Residue-by-residue notes on a minibinder for a PadR N-terminal domain protein

The target is the transcription regulator PadR N-terminal domain-containing protein from unclassified Candidatus Omnitrophota, and the binder is a 64-residue minibinder.

Target sequence: MIEHELLFLGLLKNGPKHGYEIKRLIEEELFPFVGLKIKSIYYPLKTMEKLGLVKKDVGREGKWPEKYVYSLTSKGEKIFDHLITESFLSIERPYFNIDLSLYFLEYVDKPIAKRQLRGRILFLRRIRRELQSLKKTMKTPRRHLEVIVDHDLDLVEAEIRSIGRLMEALS

Starting binder sequence: GLREYFRDAVRAIAKVEAQDEAENQIFDAAENYLKIHVGPGNYTSADTAYLMGIILEWVEEERA

A model of the two together, with the target as the first chain:
Amino acid sequence: MIEHELLFLGLLKNGPKHGYEIKRLIEEELFPFVGLKIKSIYYPLKTMEKLGLVKKDVGREGKWPEKYVYSLTSKGEKIFDHLITESFLSIERPYFNIDLSLYFLEYVDKPIAKRQLRGRILFLRRIRRELQSLKKTMKTPRRHLEVIVDHDLDLVEAEIRSIGRLMEALS
Amino acid sequence: GLREYFRDAVRAIAKVEAQDEAENQIFDAAENYLKIHVGPGNYTSADTAYLMGIILEWVEEERA
Repeated sequence: MIEHELLFLGLLKNGPKHGYEIKRLIEEELFPFVGLKIKSIYYPLKTMEKLGLVKKDVGREGKWPEKYVYSLTSKGEKIFDHLITESFLSIERPYFNIDLSLYFLEYVDKPIAKRQLRGRILFLRRIRRELQSLKKTMKTPRRHLEVIVDHDLDLVEAEIRSIGRLMEALS
Repeated sequence: GLREYFRDAVRAIAKVEAQDEAENQIFDAAENYLKIHVGPGNYTSADTAYLMGIILEWVEEERA
């Protein structure tokens, strides 16, 4: 919920957008950095419209089939400022879904566990290569985006190392 | 079955010496299968990772 509000209000900070533009930004520009997937943009946007945070207008520029343009209200801008400020202190003990699986590892047939973990490692190495490629193609003036990619790489590397050590113990 | 479907890909991948290239070909084989037989939007990264693990096992058997 808070994540959705921060996301959508942030995407509207630099001007009104059609729903398809918001979806494209999430899938093509945001996802490579933060890995966030959204099933639907319209329910969160409708909720924020009801709360007075965004305004929906009929677009006149005629980009088919999308007819609505979304923009921030004054209230939406103020809520964004509050959310972004508080977000730096929104910290919890990390939860990683793989850790739950490993907690119950004794219930899994060893060859099956090895197969699944090897597939996971291959996929993580693919993600690592994608992040490394993103880092190489980024423009230098975007320092904060470099920090995000380095953070993602650190996390992916840590999981690869931990699972690799587990795989050695399973042999 | 799947073993037969991937037979030619497994044999080709088993000949690849560079680890990153072999892993890329395993990814591509898994994604191609899922795109053709399951369809975009109907599978997840978990499905891809699963197939990659199975294909890797078959590549290792071929190399042995």

All structures and binding effects below are computed, not measured, and only experiments could confirm them.

The first mutant combines I54K and E57Y, both in binder helix 3. In the parent sequence, I54 rests against target R115, while E57 contacts the same arginine and forms a salt bridge with it. Relative to the parent sequence, the pair is predicted to make the interaction with the target weaker, so the parent stays. Neither K54 nor Y57 keeps a steady target contact. Losing the negative charge opposite R115 probably hurts, but the two substitutions aren't separated here.

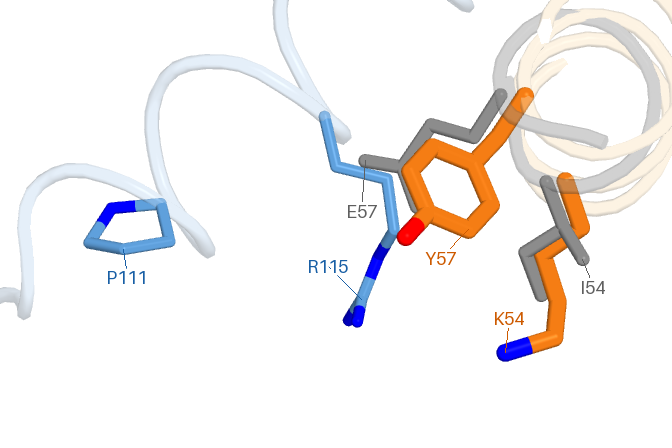
Close-up of I54K and E57Y with target residues P111 and R115; old side chains are gray, new ones orange and the target's residues blue. In every panel, a dashed line is a polar contact in that particular model; a bond that most other predictions lack is treated as absent in the text.

Next is G53Q, a single substitution in helix 3. G53 has only marginal contact with target R115 and G119. In comparison to the parent sequence, the binder carrying G53Q shows a predicted loss of affinity, and it is not carried forward. Q53 actually gains a hydrogen bond to R115 and packs against R115 and G119, but I54 and E57 lose their packing on R115. The larger side chain may be claiming space its neighbors were using.

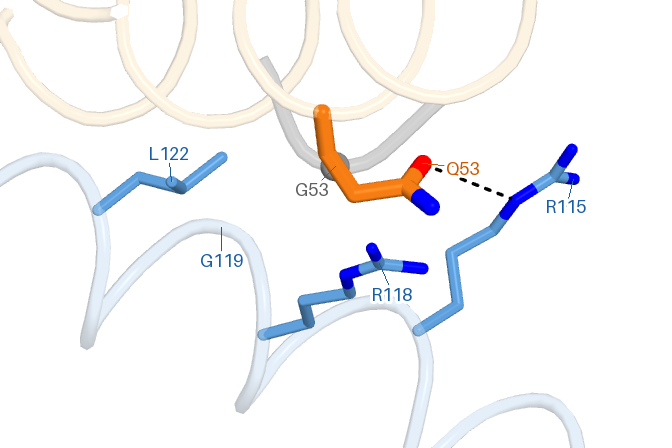
Close-up of G53Q with target residues R115, R118, G119 and L122.

M52E is another single substitution in helix 3. M52 sits against target L122, a greasy contact. Against the target, the M52E form is predicted to perform far worse than the parent sequence, which is kept. The model doesn't settle on a trustworthy placement for this mutant, so there are no new contacts to interpret. A likely reason is that a charged side chain is a poor replacement for a hydrophobic one beside L122.

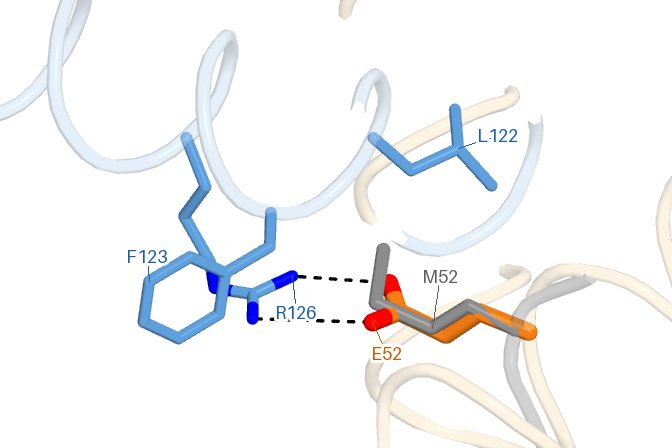
Close-up of M52E with target residues L122, F123 and R126.

The following mutant carries D20A and N24F in helix 2, plus M52V in helix 3. D20 packs against target R129 and forms a salt bridge with it, N24 hydrogen-bonds to R129, and M52 touches L122. What the trio is predicted to produce, where the target is concerned, is weaker binding, so the parent is unchanged. V52 still reaches L122, but A20 and F24 are left with only marginal contacts, to R129 and R126 respectively. The loss of polar partners for R129 is the likelier problem, though the three substitutions can't be scored individually.

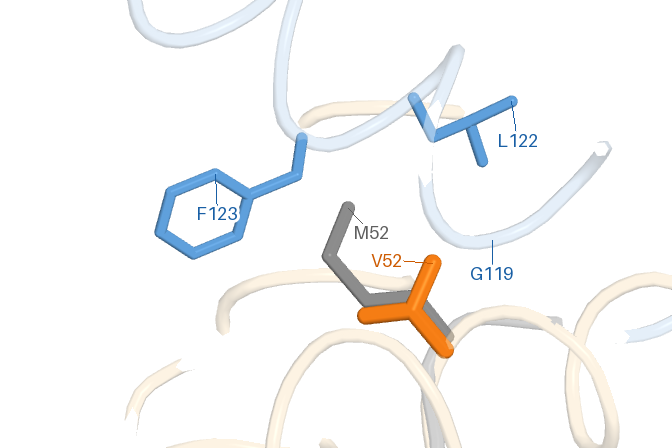
Close-up of M52V with target residues G119, L122 and F123.

Y50R changes one helix 3 residue. Y50 packs against target Q116. The Y50R variant's engagement with the target likely intensifies, according to the prediction, and R50 enters the parent sequence. The contacts don't really explain this: R50 only grazes Q116, and the one new contact is elsewhere, from binder I26 to target L122.

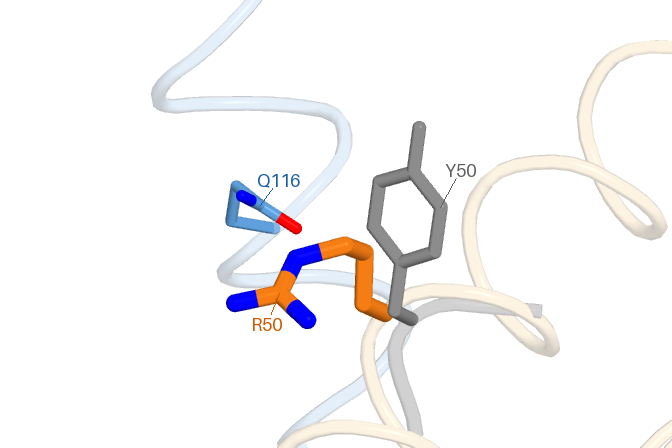
Close-up of Y50R with target residue Q116.

Now F27D in helix 2 is paired with E60Q in helix 3. F27 packs against target F123 and R126, and E60 forms a salt bridge with R118. Relative to the parent sequence, the pair is predicted to make the interaction with the target neither stronger nor weaker to any clear degree, and the parent stays. D27 forms salt bridges with R126 and R129, while Q60 keeps a hydrogen bond to R118. D20 loses its contacts with R129, and E23 loses its salt bridge there. The new charge pairing at 27 may offset the lost aromatic contact, but this is the net result of two substitutions.

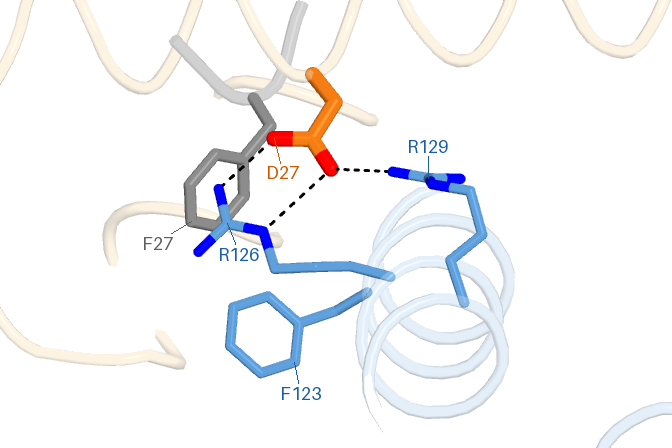
Close-up of F27D with target residues F123, R126 and R129.

N24D in helix 2 and M52L in helix 3 come together next. N24 hydrogen-bonds to target R126 and R129, and M52 packs against L122. In comparison to the parent sequence, the binder carrying both shows a predicted gain in affinity, and both are carried forward. D24 now makes salt bridges with R126 and R129, and L52 touches F123 as well as L122, although L56 loses its contact with L122. An acid facing two arginines is a sensible contributor, but this mutant alone can't divide the credit.

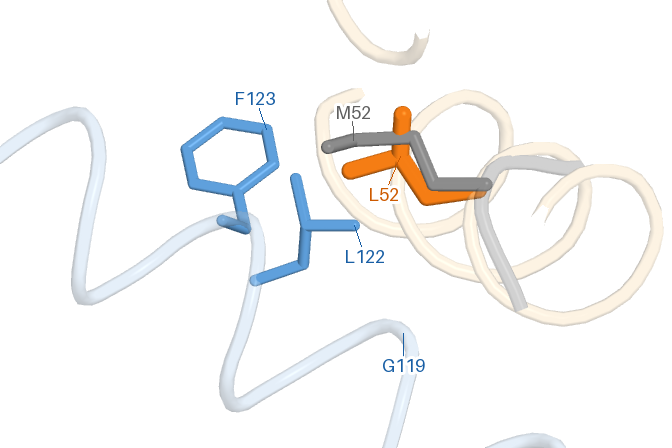
Close-up of M52L with target residues G119, L122 and F123.

The next mutant has D20N and F27W in helix 2 and E57L in helix 3. D20 and E57 hold salt bridges with target R129 and R115, and F27 packs against L122, F123 and R126. Against the target, this form is predicted to perform far worse than the parent sequence, which stays in place. W27 keeps F123 and R126 but not L122. N20 and L57 barely reach their arginines, and D28 loses its salt bridge with R126. Removing two negative charges from an arginine-rich surface is a plausible cause, with the share of each substitution unknown.

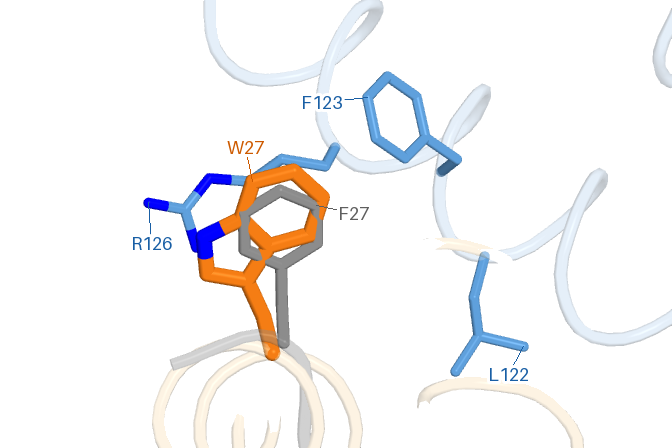
Close-up of F27W with target residues L122, F123 and R126.

Q19W in helix 2 and E60I in helix 3 follow. Q19 has a marginal contact with target R125, and E60 has its salt bridge with R118. What the pair is predicted to produce, where the target is concerned, is weaker binding, so neither is kept. Neither W19 nor I60 holds a steady target contact, and D20 loses its salt bridge with R129. Isoleucine has no charge to offer R118, which probably contributes.

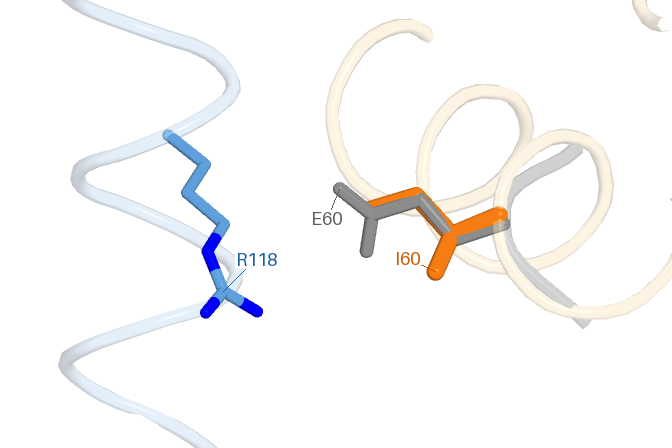
Close-up of E60I with target residue R118.

L52Q tests helix 3 position 52 on its own. L52 packs against target L122 and F123. The L52Q variant's engagement with the target likely fades, by the same kind of prediction, and L52 stays. Q52 still touches L122 but loses F123, while L56 picks up a contact with L122. The polar side chain is probably less at home against these hydrophobic residues.

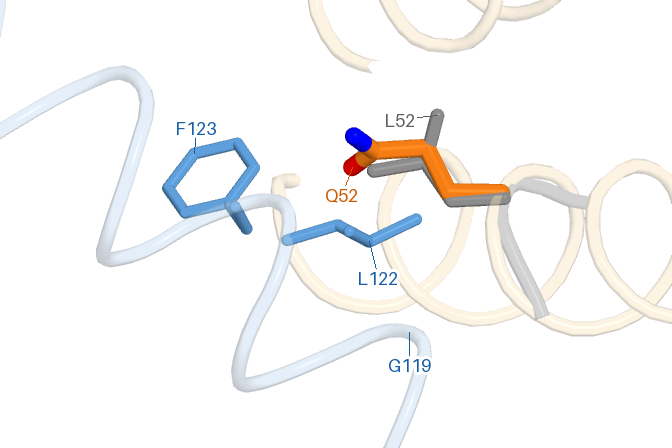
Close-up of L52Q with target residues G119, L122 and F123.

E23I in helix 2 is combined with S45Q in helix 3. E23 packs against target L122 and forms salt bridges with R125 and R129, while S45 packs against F123. Relative to the parent sequence, the pair is predicted to make the interaction with the target much weaker, and the parent is retained. I23 packs on L122 and R125 but can't form salt bridges, and Q45 still touches F123. D20 also loses R129, and D24 loses its salt bridge with R126. The missing charge at 23 is the more obvious suspect, though S45Q isn't cleared.

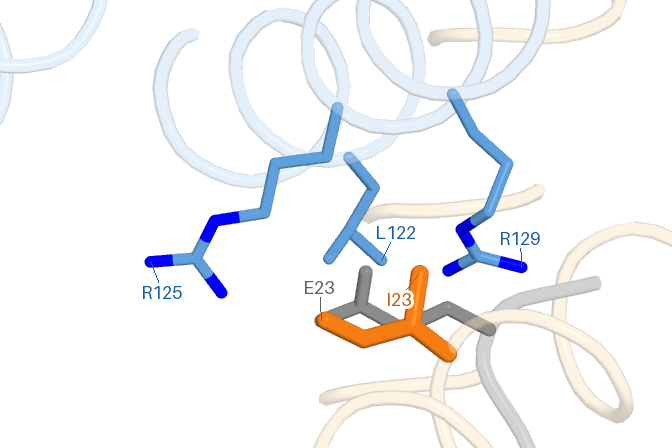
Close-up of E23I with target residues L122, R125 and R129.

Three helix 3 substitutions come next: S45P, L56A and E62A. S45 packs against target F123, L56 against R118, and E62 has no steady target contact. In comparison to the parent sequence, the binder carrying all three shows a predicted gain in affinity, and all are carried forward. P45 and A56 keep the same partners, A62 still has none, and I26 loses L122. Nothing in these contacts accounts for the gain, nor can it be assigned to one substitution.

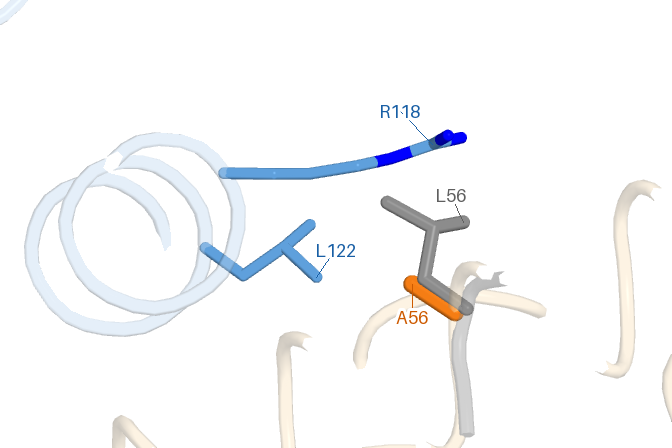
Close-up of L56A with target residues R118 and L122.

N32E in helix 2 joins G53V in helix 3. N32 has no steady target contact, and G53 only brushes R115 and G119. Against the target, this form is predicted to perform roughly on a par with the parent sequence, which is kept. E32 remains without a contact, while V53 packs against R115. A49 gains contact with G119 as L52 loses it, so the small contact changes may simply balance out.

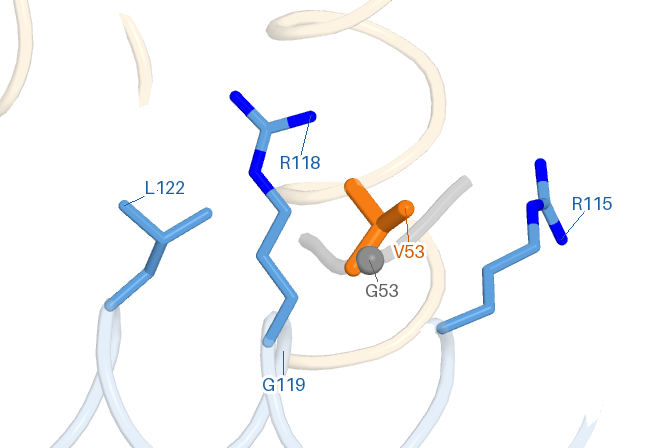
Close-up of G53V with target residues R115, R118, G119 and L122.

G53V returns with K35A in helix 2 and I54T in helix 3. K35 has no steady target contact, and both G53 and I54 have only marginal contact with R115. What this trio is predicted to produce, where the target is concerned, is essentially unaltered binding, and the parent doesn't change. V53 packs against R115 and R118, T54 hydrogen-bonds to R115, and A35 touches nothing steadily. L52 again loses G119, which may offset those additions.

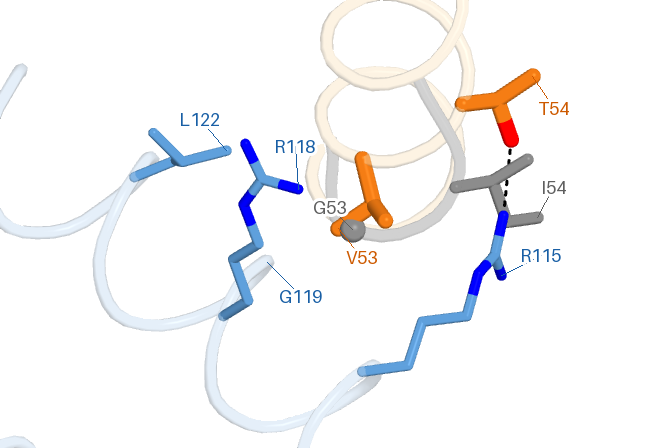
Close-up of G53V and I54T with target residues R115, R118, G119 and L122.

The next mutant carries E23D in helix 2 with G53Q and E60D in helix 3. E23 packs against target L122 and bridges R125 and R129, G53 brushes R115 and G119, and E60 pairs with R118. The variant's engagement with the target likely fades a great deal, again as a prediction, so the parent stays. Its modelled placement is too uncertain to read contacts from. Aspartate keeps the charge but is shorter than glutamate, so reach could matter at 23 and 60; the combination can't settle that.

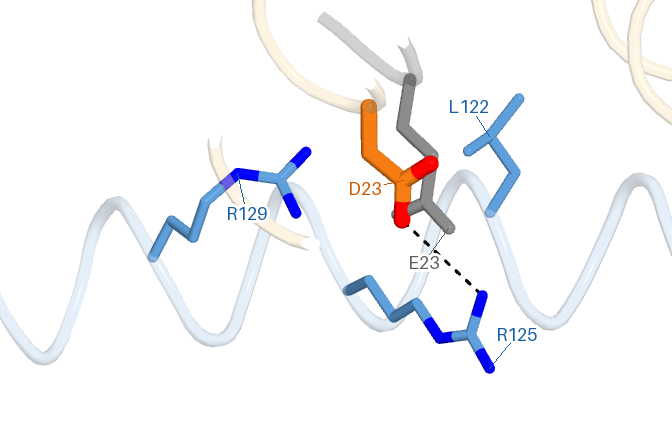
Close-up of E23D with target residues L122, R125 and R129.

R50Y puts the original tyrosine back at helix 3 position 50. R50 barely meets target Q116. Relative to the parent sequence, R50Y is predicted to make the interaction with the target neither clearly stronger nor clearly weaker, and R50 is kept. Y50 also barely meets Q116, and L52 loses its contact with G119. The earlier benefit of arginine therefore seems to depend on the surrounding sequence, for reasons the contacts don't reveal.

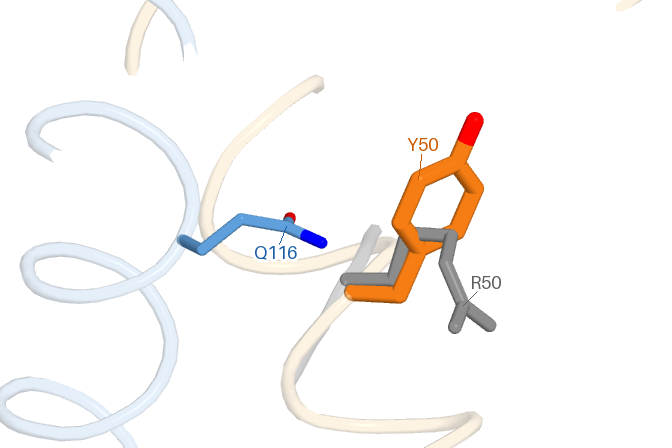
Close-up of R50Y with target residue Q116.

The best design overall carries N24D, S45P, Y50R, M52L, L56A and E62A, and its predicted binding is far stronger than that of the starting sequence.

Final binder sequence: GLREYFRDAVRAIAKVEAQDEAEDQIFDAAENYLKIHVGPGNYTPADTARLLGIIAEWVEEARA

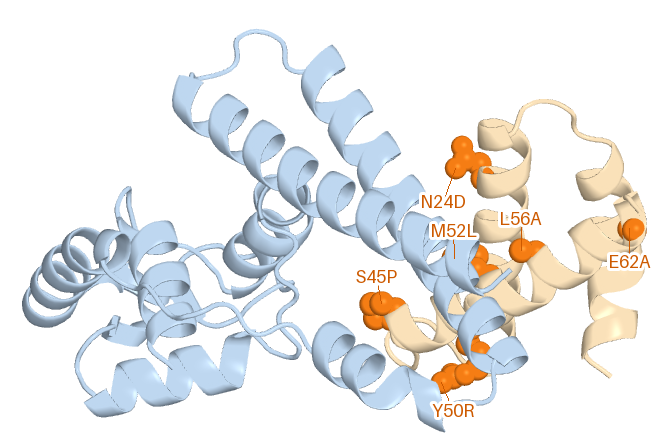
The whole final complex, with the target pale blue, the binder pale orange and the side chains that differ from the start shown as orange spheres.

What the predictions favor for this target is a binder with acidic side chains facing its arginines and a hydrophobic patch facing L122 and F123. On helix 2, D20, E23, D24 and D28 supply negative charge to R125, R126 and R129. Every mutant that neutralizes D20 or E23 is predicted to be worse, though always alongside other substitutions. On helix 3, E57 serves R115 and E60 serves R118. Keep E57 acidic; at 60, glutamine is tolerated in one combination, while isoleucine and aspartate appear only in weaker ones.

Position 52 has the clearest evidence: glutamate and glutamine each weaken predicted binding when tested alone, so a hydrophobic residue belongs there, and leucine is the one in the best design. F27 adds aromatic contact with F123 and R126, but aspartate is tolerated there alongside E60Q, so an aromatic isn't strictly required. P45 and T48 also line F123. At 53, avoid glutamine; valine looks neutral in two combinations, so glycine is a safe default. Position 50 looks flexible in the final context. Above all, avoid trading the acids that face arginines for neutral side chains, or putting a polar or charged one at 52.